Substitutions in a minibinder against 2-hydroxychromene-2-carboxylate isomerase

The target is 2-hydroxychromene-2-carboxylate isomerase from Candidatus Schekmanbacteria.

Target sequence: MKLQYYFSTTSPFCYYGNKRIFDMEKEFGIKWELKPYVIEQPADSSPPDPKELKHMTADIRRLAGYYKLELTFPKGPPKGSLHKECFFIANDAGKGKKYLIATNHAFWGKGIDISEINVLADIAKSIGLDEKEFREKSGDPSLKERLKKSTEEGNADGVFGVPTLIVGNELFWGQDRLELVRAELAKVFKK

Starting binder: SLDRMHRSFANLRAEPESRGATPDQEEALDIISLGLIQMVDAPVDDDDMIVRFIEDTAAQYLQ

The two are predicted to dock like this:
């Protein structure tokens, strides 16, 4: 049965949802398959509406207060995709959950620029990975292909945003749907 | 390329930060930052559209 969590290292809503998402692993005795996802915009997309962004920035601050989470608004997007690619190094070592939690916290909690290997290697060290090995593996070109494949699998399964949780054939999008994810798990695993 | 976007926003941000940004300036920079975060996750190589978004949003909210 599919038990998948599609995420992004730059999503504030993954940051807000992570605790609840991973608490369900302990509650139901399950493990989420962690899948990084790159949201693709159609080539003819317009830029976001500034009025909507103004509302969303206020909402992001409101939600951080509501969930009692640290927030430092990032000073722009990270450069490149190394932060998503290096997830696979951590996940191959059994630390994918810790890597996602730490990178979301670095970016949205601390406002740290997660573009560069030095920052990502410090995060890797903080979660118990060998820093030298992490740096060496970060140069593996197959990481980009694994990220592309994870995104393509998500697209094929109907993923269009993050966080998205898949429980069997049911897809749930958004950190504000996690109570429904929990209800679905209770139906399947707590008879 | 996304290099032009990063330089444009870095240049825009530098002036308020060097002078101690007001709360309204901080909000405007956060609005632009969020918009760029959304656009960069799905990289579209349209430097002019991205730079125009930065400039237009700054004109509207960053005085």
């Amino acid at each position: 049965m599919k038990l998948q969590y599609y995420f992004s290292t730059t999503s504030p809503f993954c940051y807000y949802g992570n605790k609840r998402i991973f608490d369900m692993e302990k509650e139901f005795g399950i493990k989420w398959e962690l899948k990084p996802y790159v949201i693709e915009q159609p080539a003819d997309s317009s830029p976001p509406d500034p009025k909507e962004l103004k509302h969303m920035t206020a909402d992001i601050r409101r939600l951080a207060g509501y969930y009692k989470l640290e927030l430092t608004f990032p000073k722009g997007p990270p450069k490149g995709s190394l932060h998503k690619e290096c997830f696979f190094i951590a996940n191959d070592a059994g630390k994918g959950k810790k890597y996602l939690i730490a990178t979301n916290h670095a970016f949205w909690g601390k406002g740290i620029d997660i573009s560069e290997i030095n920052v990502l290697a410090d995060i890797a060290k903080s979660i118990g990975l060998d820093e030298k090995e992490f740096r060496e593996k970060s140069g593996d070109p197959s990481l980009k292909e694994r990220l592309k494949k994870s995104t393509e699998e998500g697209n094929a399964d109907g993923v269009f945003g993050v966080p998205t949780l898949i429980v069997g054939n049911e897809l749930f999008w958004g950190q504000d749907r996690l109570e429904l994810v929990r209800a679905e798990l209770a139906k399947v695993f707590k008879k | 390329s996304l290099d032009r976007m990063h330089r444009s926003f870095a240049n825009l941000r530098a002036e308020p930060e060097s002078r101690g940004a007001t709360p309204d300036q901080e909000e405007a920079l956060d609005i632009i930052s969020l918009g760029l975060i959304q656009m960069v996750d799905a990289p579209v190589d349209d430097d002019d559209m991205i730079v125009r978004f930065i400039e237009d949003t700054a004109a509207q909210y960053l005085q």

All structures and effects on binding described here were computed, and none was measured in a laboratory.

The starting binder served as the template, meaning the best design so far. The first variant introduced R13H in helix 1, where arginine lay against target K75. The prediction was looser binding. Histidine still touched K75, but binder E17 lost its salt bridge to that lysine and binder Y61 lost contact with target K54. The cost may have come from these indirect changes.

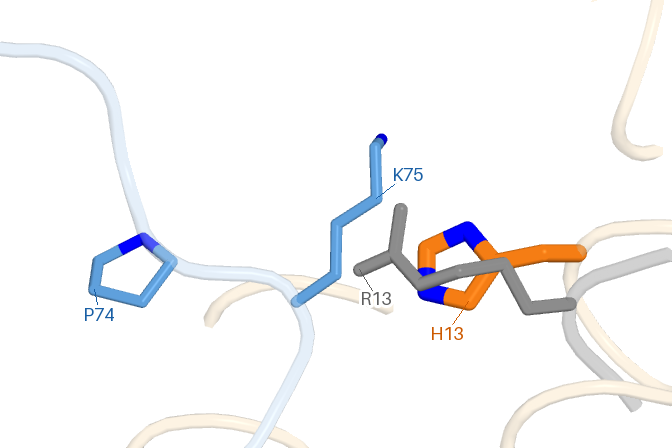
R13H beside target P74 and K75, with the old side chain in gray, the new one in orange and target residues in blue. Dashes in these pictures mark polar contacts in a single prediction; only those that persist from model to model count as bonds in the text.

The next variant combined M5F and E27D. M5, in helix 1, rested on target P77, and E27, in helix 2, formed a salt bridge with target K54. This variant was predicted to associate far less readily than the template. The model could not place it reliably, so there were no contacts to interpret, and neither substitution could be singled out.

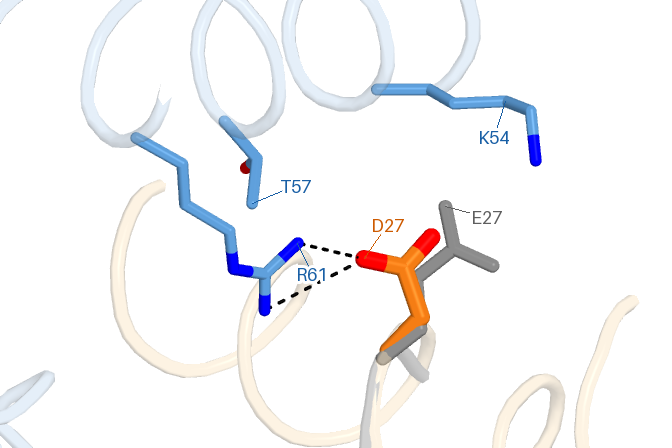
E27D with target K54, T57 and R61.

L36F replaced a helix 2 leucine that also leaned on target P77. Next to the template, the variant was predicted to bind worse. Phenylalanine kept the contact, and binder D41 and A42 gained contacts with target I39, but binder M5 left P77 and Y61 left target K54. The larger ring may have crowded a proline that several binder side chains shared.

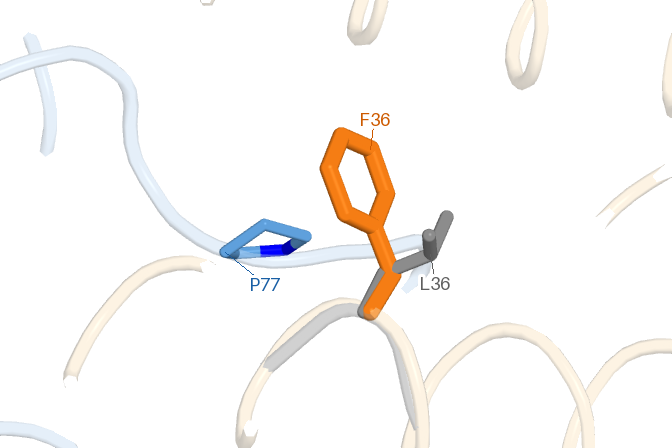
L36F with target P77.

F9L and D30Q were tried together. F9, in helix 1, covered target K75 and G76, while D30, in helix 2, paired with target R61 and touched F73. In the model, this looked like a step backward. Leucine only grazed the loop, glutamine reduced the salt bridge to a hydrogen bond, and binder E17 parted from K75. Either the smaller surface or the missing charge could have been responsible.

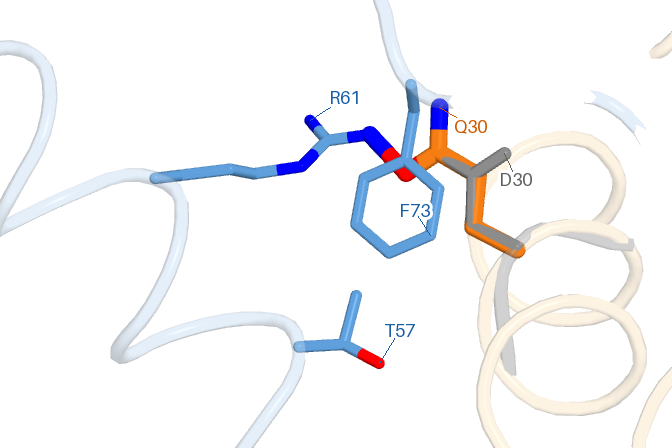
D30Q with target T57, R61 and F73.

F53A removed a helix 3 ring that sat against target P47 and L53. Bearing this substitution, the binder was predicted to bind much less strongly, and no dependable complex emerged. Alanine probably left a gap at this hydrophobic patch, and may also have loosened the binder's own core.

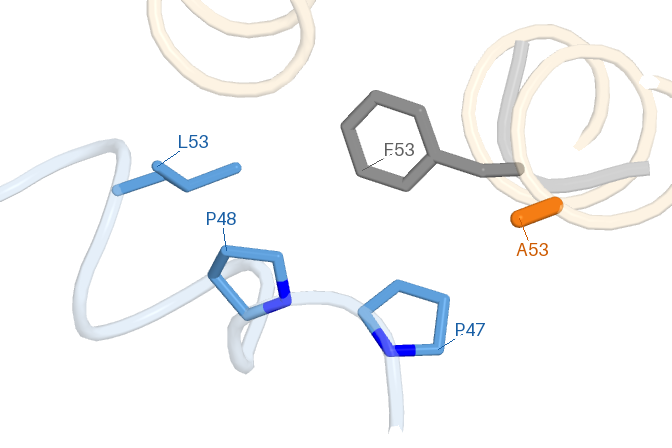
F53A with target P47, P48 and L53.

E27D was then paired with P43S. Binder E27 had bridged to target K54, whereas P43, in the loop after helix 2, had no lasting target contact. When both were introduced, the model showed much tighter binding, and this variant became the template.

D27 now paired with target R61. S43 formed a hydrogen bond to the backbone of target I39 and touched E40, while binder A42 gained a backbone hydrogen bond with target Q41. Binder S33 also met target F73, although the E17–K75 and Y61–K54 contacts disappeared. Serine offers hydrogen bond donors that proline lacks, which may have helped fasten the two loops together, but its share of the gain was not isolated. The result also showed that the earlier setback with M5F had not ruled out D27.

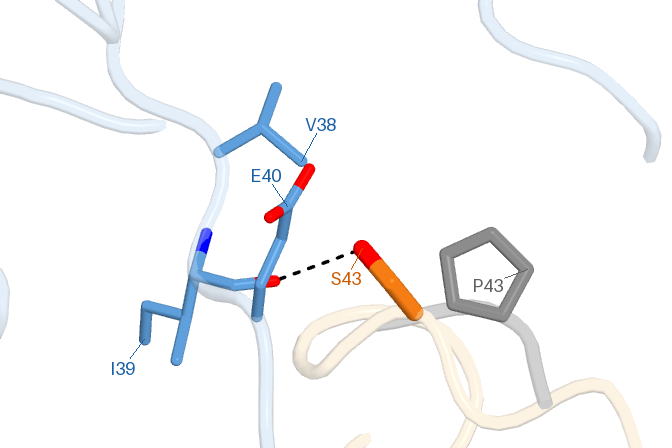
P43S with target V38, I39 and E40.

The next variant carried R13L and I37L. Binder R13 lay close to the like charge of target K75, and I37, in helix 2, nestled among target P74, G76, P77, F107 and W108. It was predicted to associate less readily than the template. L13 still touched K75. L37 kept P77 and both aromatic residues but traded P74 and G76 for target T10, and binder S33 left F73. Any relief from charge repulsion was apparently outweighed, perhaps because leucine branches farther from the backbone than isoleucine and fitted the pocket differently.

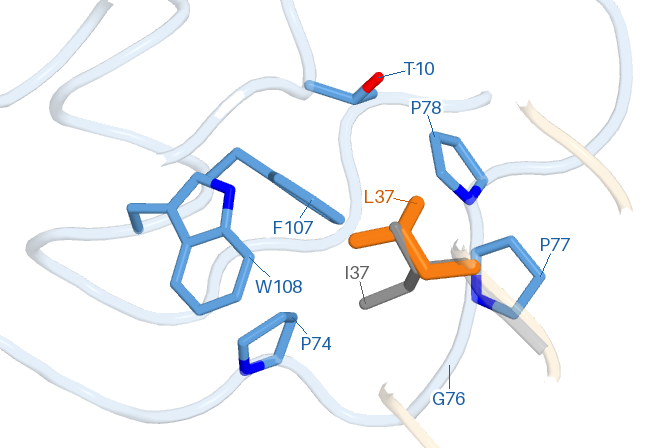
I37L with target T10, P74, G76, P77, P78, F107 and W108.

D30E lengthened the acid that contacted target R61 and F73, and V44T changed a loop residue with no stable target partner. Next to the template, this variant was predicted to bind about equally well, and it was not kept. E30 preserved both contacts, and T44 found none. Binder L34 gained target T57, while D27 lost R61 and S33 lost F73. Position 30 seemed to accept either acid.

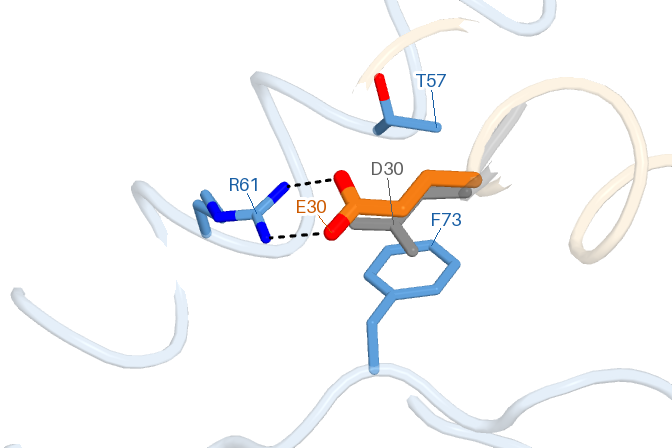
D30E with target T57, R61 and F73.

I37E put a carboxylate in place of the isoleucine enclosed by target P74, G76, P77, F107 and W108. By prediction, this was a large step backward, and the binder's position became uncertain. Burying a charge among prolines and aromatic rings strips away its water with little compensation, which probably explained the loss.

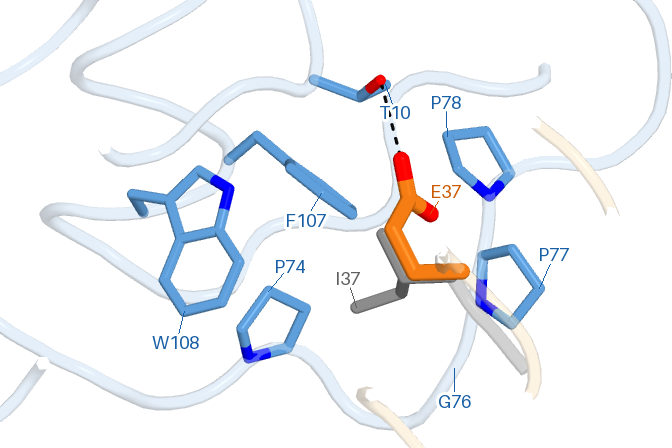
I37E with target T10, P74, G76, P77, P78, F107 and W108.

S8K changed a helix 1 serine that made no consistent contact with the target. Bearing this substitution, the binder was predicted to bind more strongly, and it became the template. K8 made no such contact either, but binder E17 regained its salt bridge to target K75, and binder D27 and Y61 both engaged target K54. The effect was presumably indirect, possibly because lysine favors a helix more than serine does.

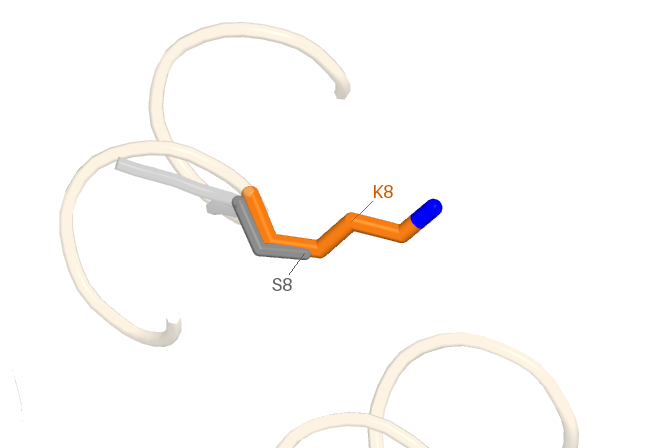
S8K, with no target residue near enough to be drawn.

E17F and D30Q together neutralized two binder acids, which had formed salt bridges with target K75 and R61, respectively. With both introduced, the prediction was much looser binding. F17 found no steady partner, and Q30 kept F73 but held R61 through only a hydrogen bond. Binder D27 also lost target K54, and binder T57 lost target P50. Both variants containing D30Q had fared poorly, which suggested that the charge mattered, although it was never removed alone.

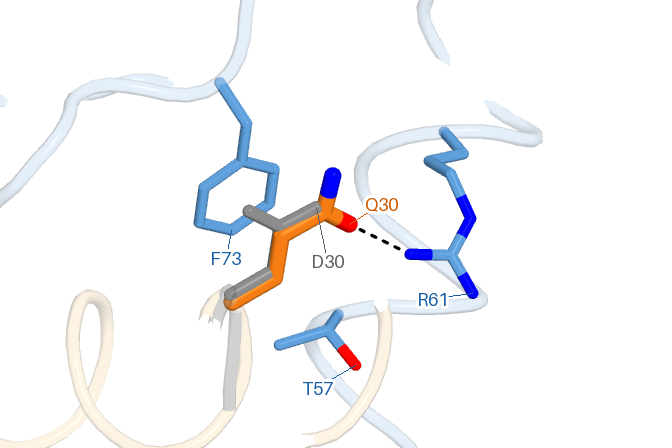
D30Q with target T57, R61 and F73.

L36W and D41E enlarged two helix 2 residues. L36 touched target P77, and D41 formed a hydrogen bond with target T10. The variant was predicted to associate far less readily than the template. Yet W36 reached target G76 as well as P77, E41 added a hydrogen bond to target S8 and a salt bridge to K84, and binder L2 and D3 met target K79. Meanwhile, binder M5 lost P77, F9 lost G76 and E17 lost K75. As with L36F, a bulky ring may have displaced helix 1, a cost the added contacts apparently did not repay.

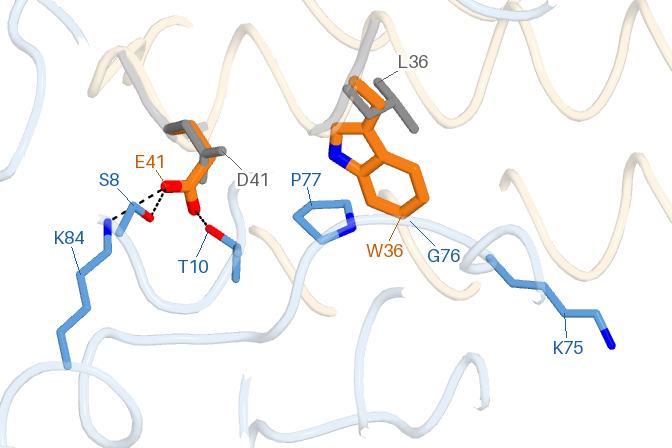
L36W and D41E with target S8, T10, K75, G76, P77 and K84.

F53I exchanged the ring against target P47 and L53 for a branched aliphatic side chain. Next to the template, this variant was predicted to bind far worse. I53 touched target P48 instead. Binder M39 lost target P47 and P48, and binder T57 lost P50, despite new contacts from binder I31, V44 and R52. Taken with F53A, this suggested that the position needed the size and flat shape of phenylalanine as well as its hydrophobicity.

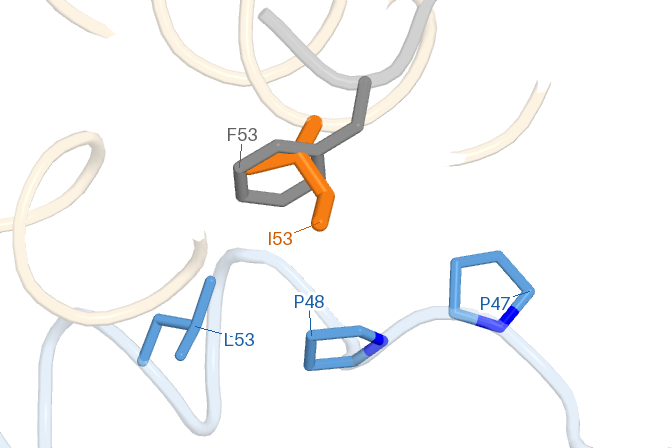
F53I with target P47, P48 and L53.

E17H and V40K followed. Binder E17 paired with target K75, and V40, in helix 2, rested on target P77. In the model, the variant looked like a major step backward. H17 had no lasting contact, while K40 kept P77 and added a hydrogen bond to the backbone of target G80. The lost salt bridge may have contributed, as may a positive charge placed near target K79, but the two could not be separated.

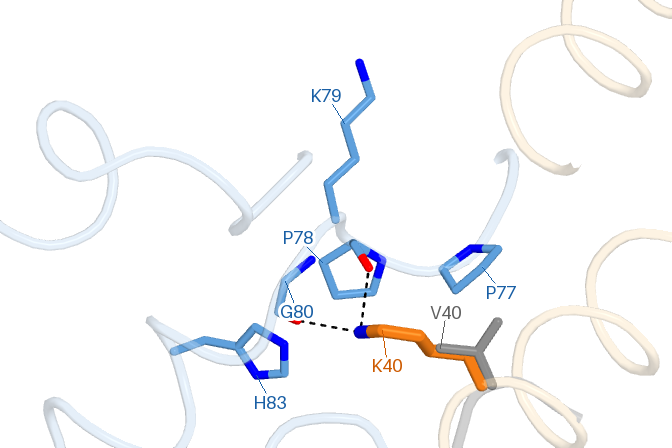
V40K with target P77, P78, K79, G80 and H83.

P16Y, in helix 1, and I50M, in helix 3, replaced two residues without steady target contacts. Bearing both, the binder was predicted to bind more strongly, and it became the template. Neither new residue engaged the target, and the bridge from binder E17 to target K75 was lost, so the contacts did not explain the gain. Removing a helical proline or adjusting internal packing may have helped. The E17 bridge, at least, appeared dispensable.

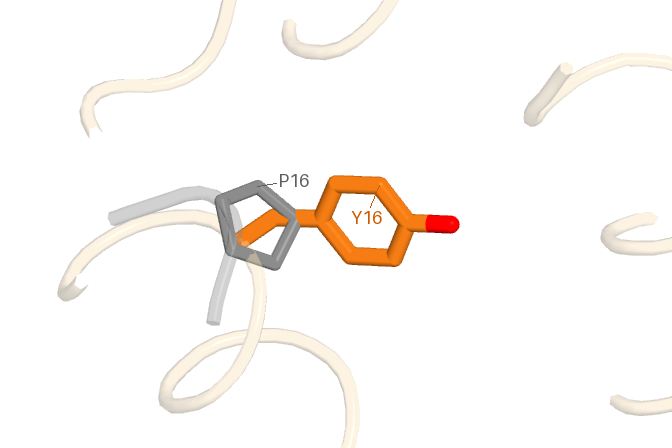
P16Y, with no target residue near enough to be drawn.

F9K and L36Y altered two binder residues facing the same target loop, F9 at K75 and G76, and L36 at P77. Once both were introduced, the prediction was much looser binding, with no trustworthy arrangement of the complex. Lysine may have been repelled by K75, and tyrosine may have caused the crowding suspected for the other rings at position 36.

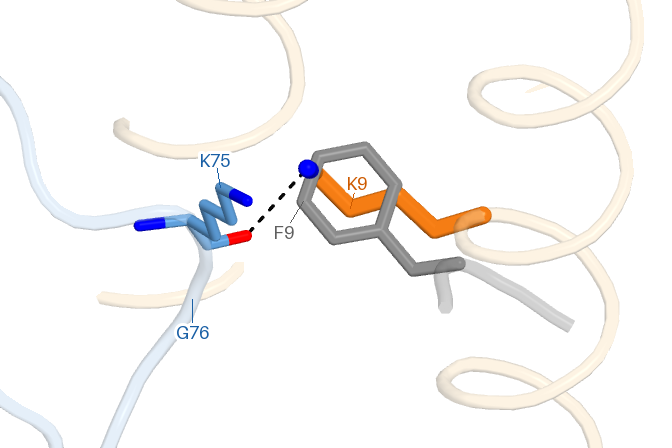
F9K with target K75 and G76.

K8S and S43P restored two starting residues. Binder K8 had no steady target partner, while S43 bonded to the backbone of target I39 and touched E40. This variant was predicted to associate far less readily than the template. S8 remained out of contact, and P43 touched only target V38. Binder A42 lost its backbone hydrogen bond to target Q41 and binder Q38 lost target M56, although E17 regained K75. This supported a role for the loop hydrogen bonds, though undoing the helpful S8K probably contributed too.

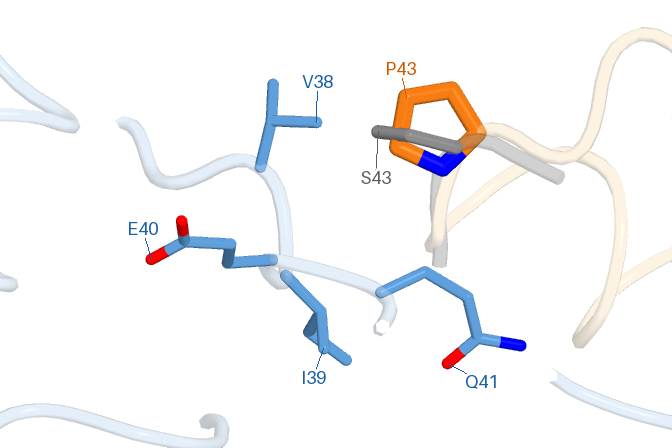
S43P with target V38, I39, E40 and Q41.

Q25E changed a helix 2 residue with no regular target contact, and Q60R changed a helix 3 residue that just brushed target P50. Next to the template, the variant was predicted to bind about equally well, and it was not kept. E25 stayed free and R60 still only skimmed P50. Binder E17 regained target K75 and I31 met target T57, while binder T57 lost P50. Both substitutions were probably too peripheral to matter much.

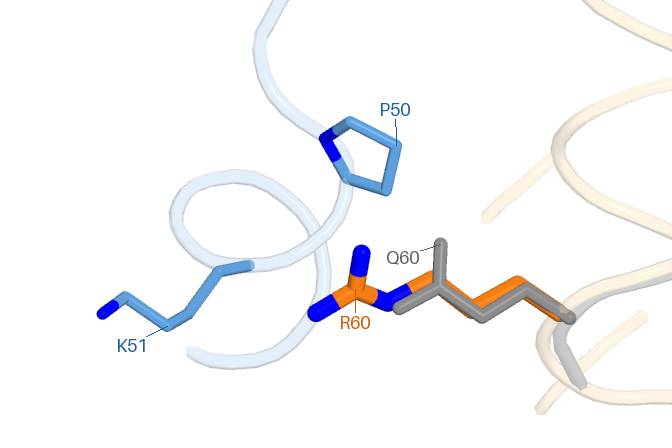
Q60R with target P50 and K51.

The best design overall was therefore the template carrying S8K, P16Y, E27D, P43S and I50M. It was predicted to bind far better than the starting binder, with a confidently modelled interface.

Final binder: SLDRMHRKFANLRAEYESRGATPDQEDALDIISLGLIQMVDASVDDDDMMVRFIEDTAAQYLQ

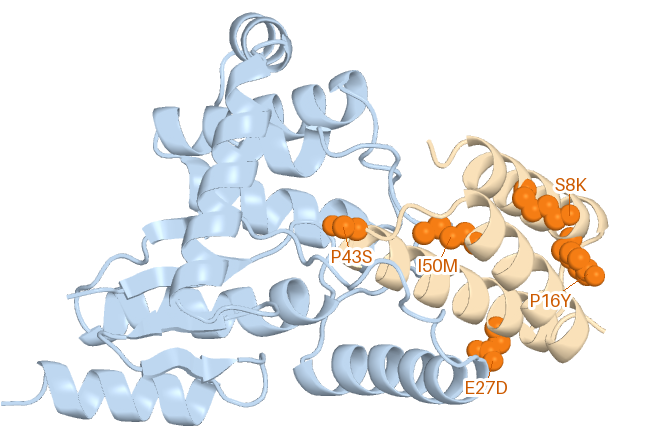
The final complex, with the target in pale blue, the binder in pale orange and side chains that differ from the start as orange spheres.

Against this target, the predictions favored a hydrophobic center with closely matched shapes. Binder I37 filled the pocket between the target's P74–P77 loop, F107 and W108, while I31, L34 and F53 covered the target helix around L53. Binder F9 lay over target K75 and G76, and M5, L36 and V40 shared P77. Around this center, the predictions favored acids at binder positions 27 and 30, facing target K54 and R61, and serine at 43, in a loop able to form hydrogen bonds with the backbone of target I39 and Q41. Away from the interface, they favored K8 and the combination of Y16 and M50.

The predictions argued against a charge at binder position 37, a smaller side chain at 53 and an aromatic ring at 36. Replacing F9, neutralizing D30 and placing lysine at 40 also looked unfavorable, although each was tested only alongside another substitution. Extra contacts at the rim did not pay off in the models when the established hydrophobic contacts were disturbed.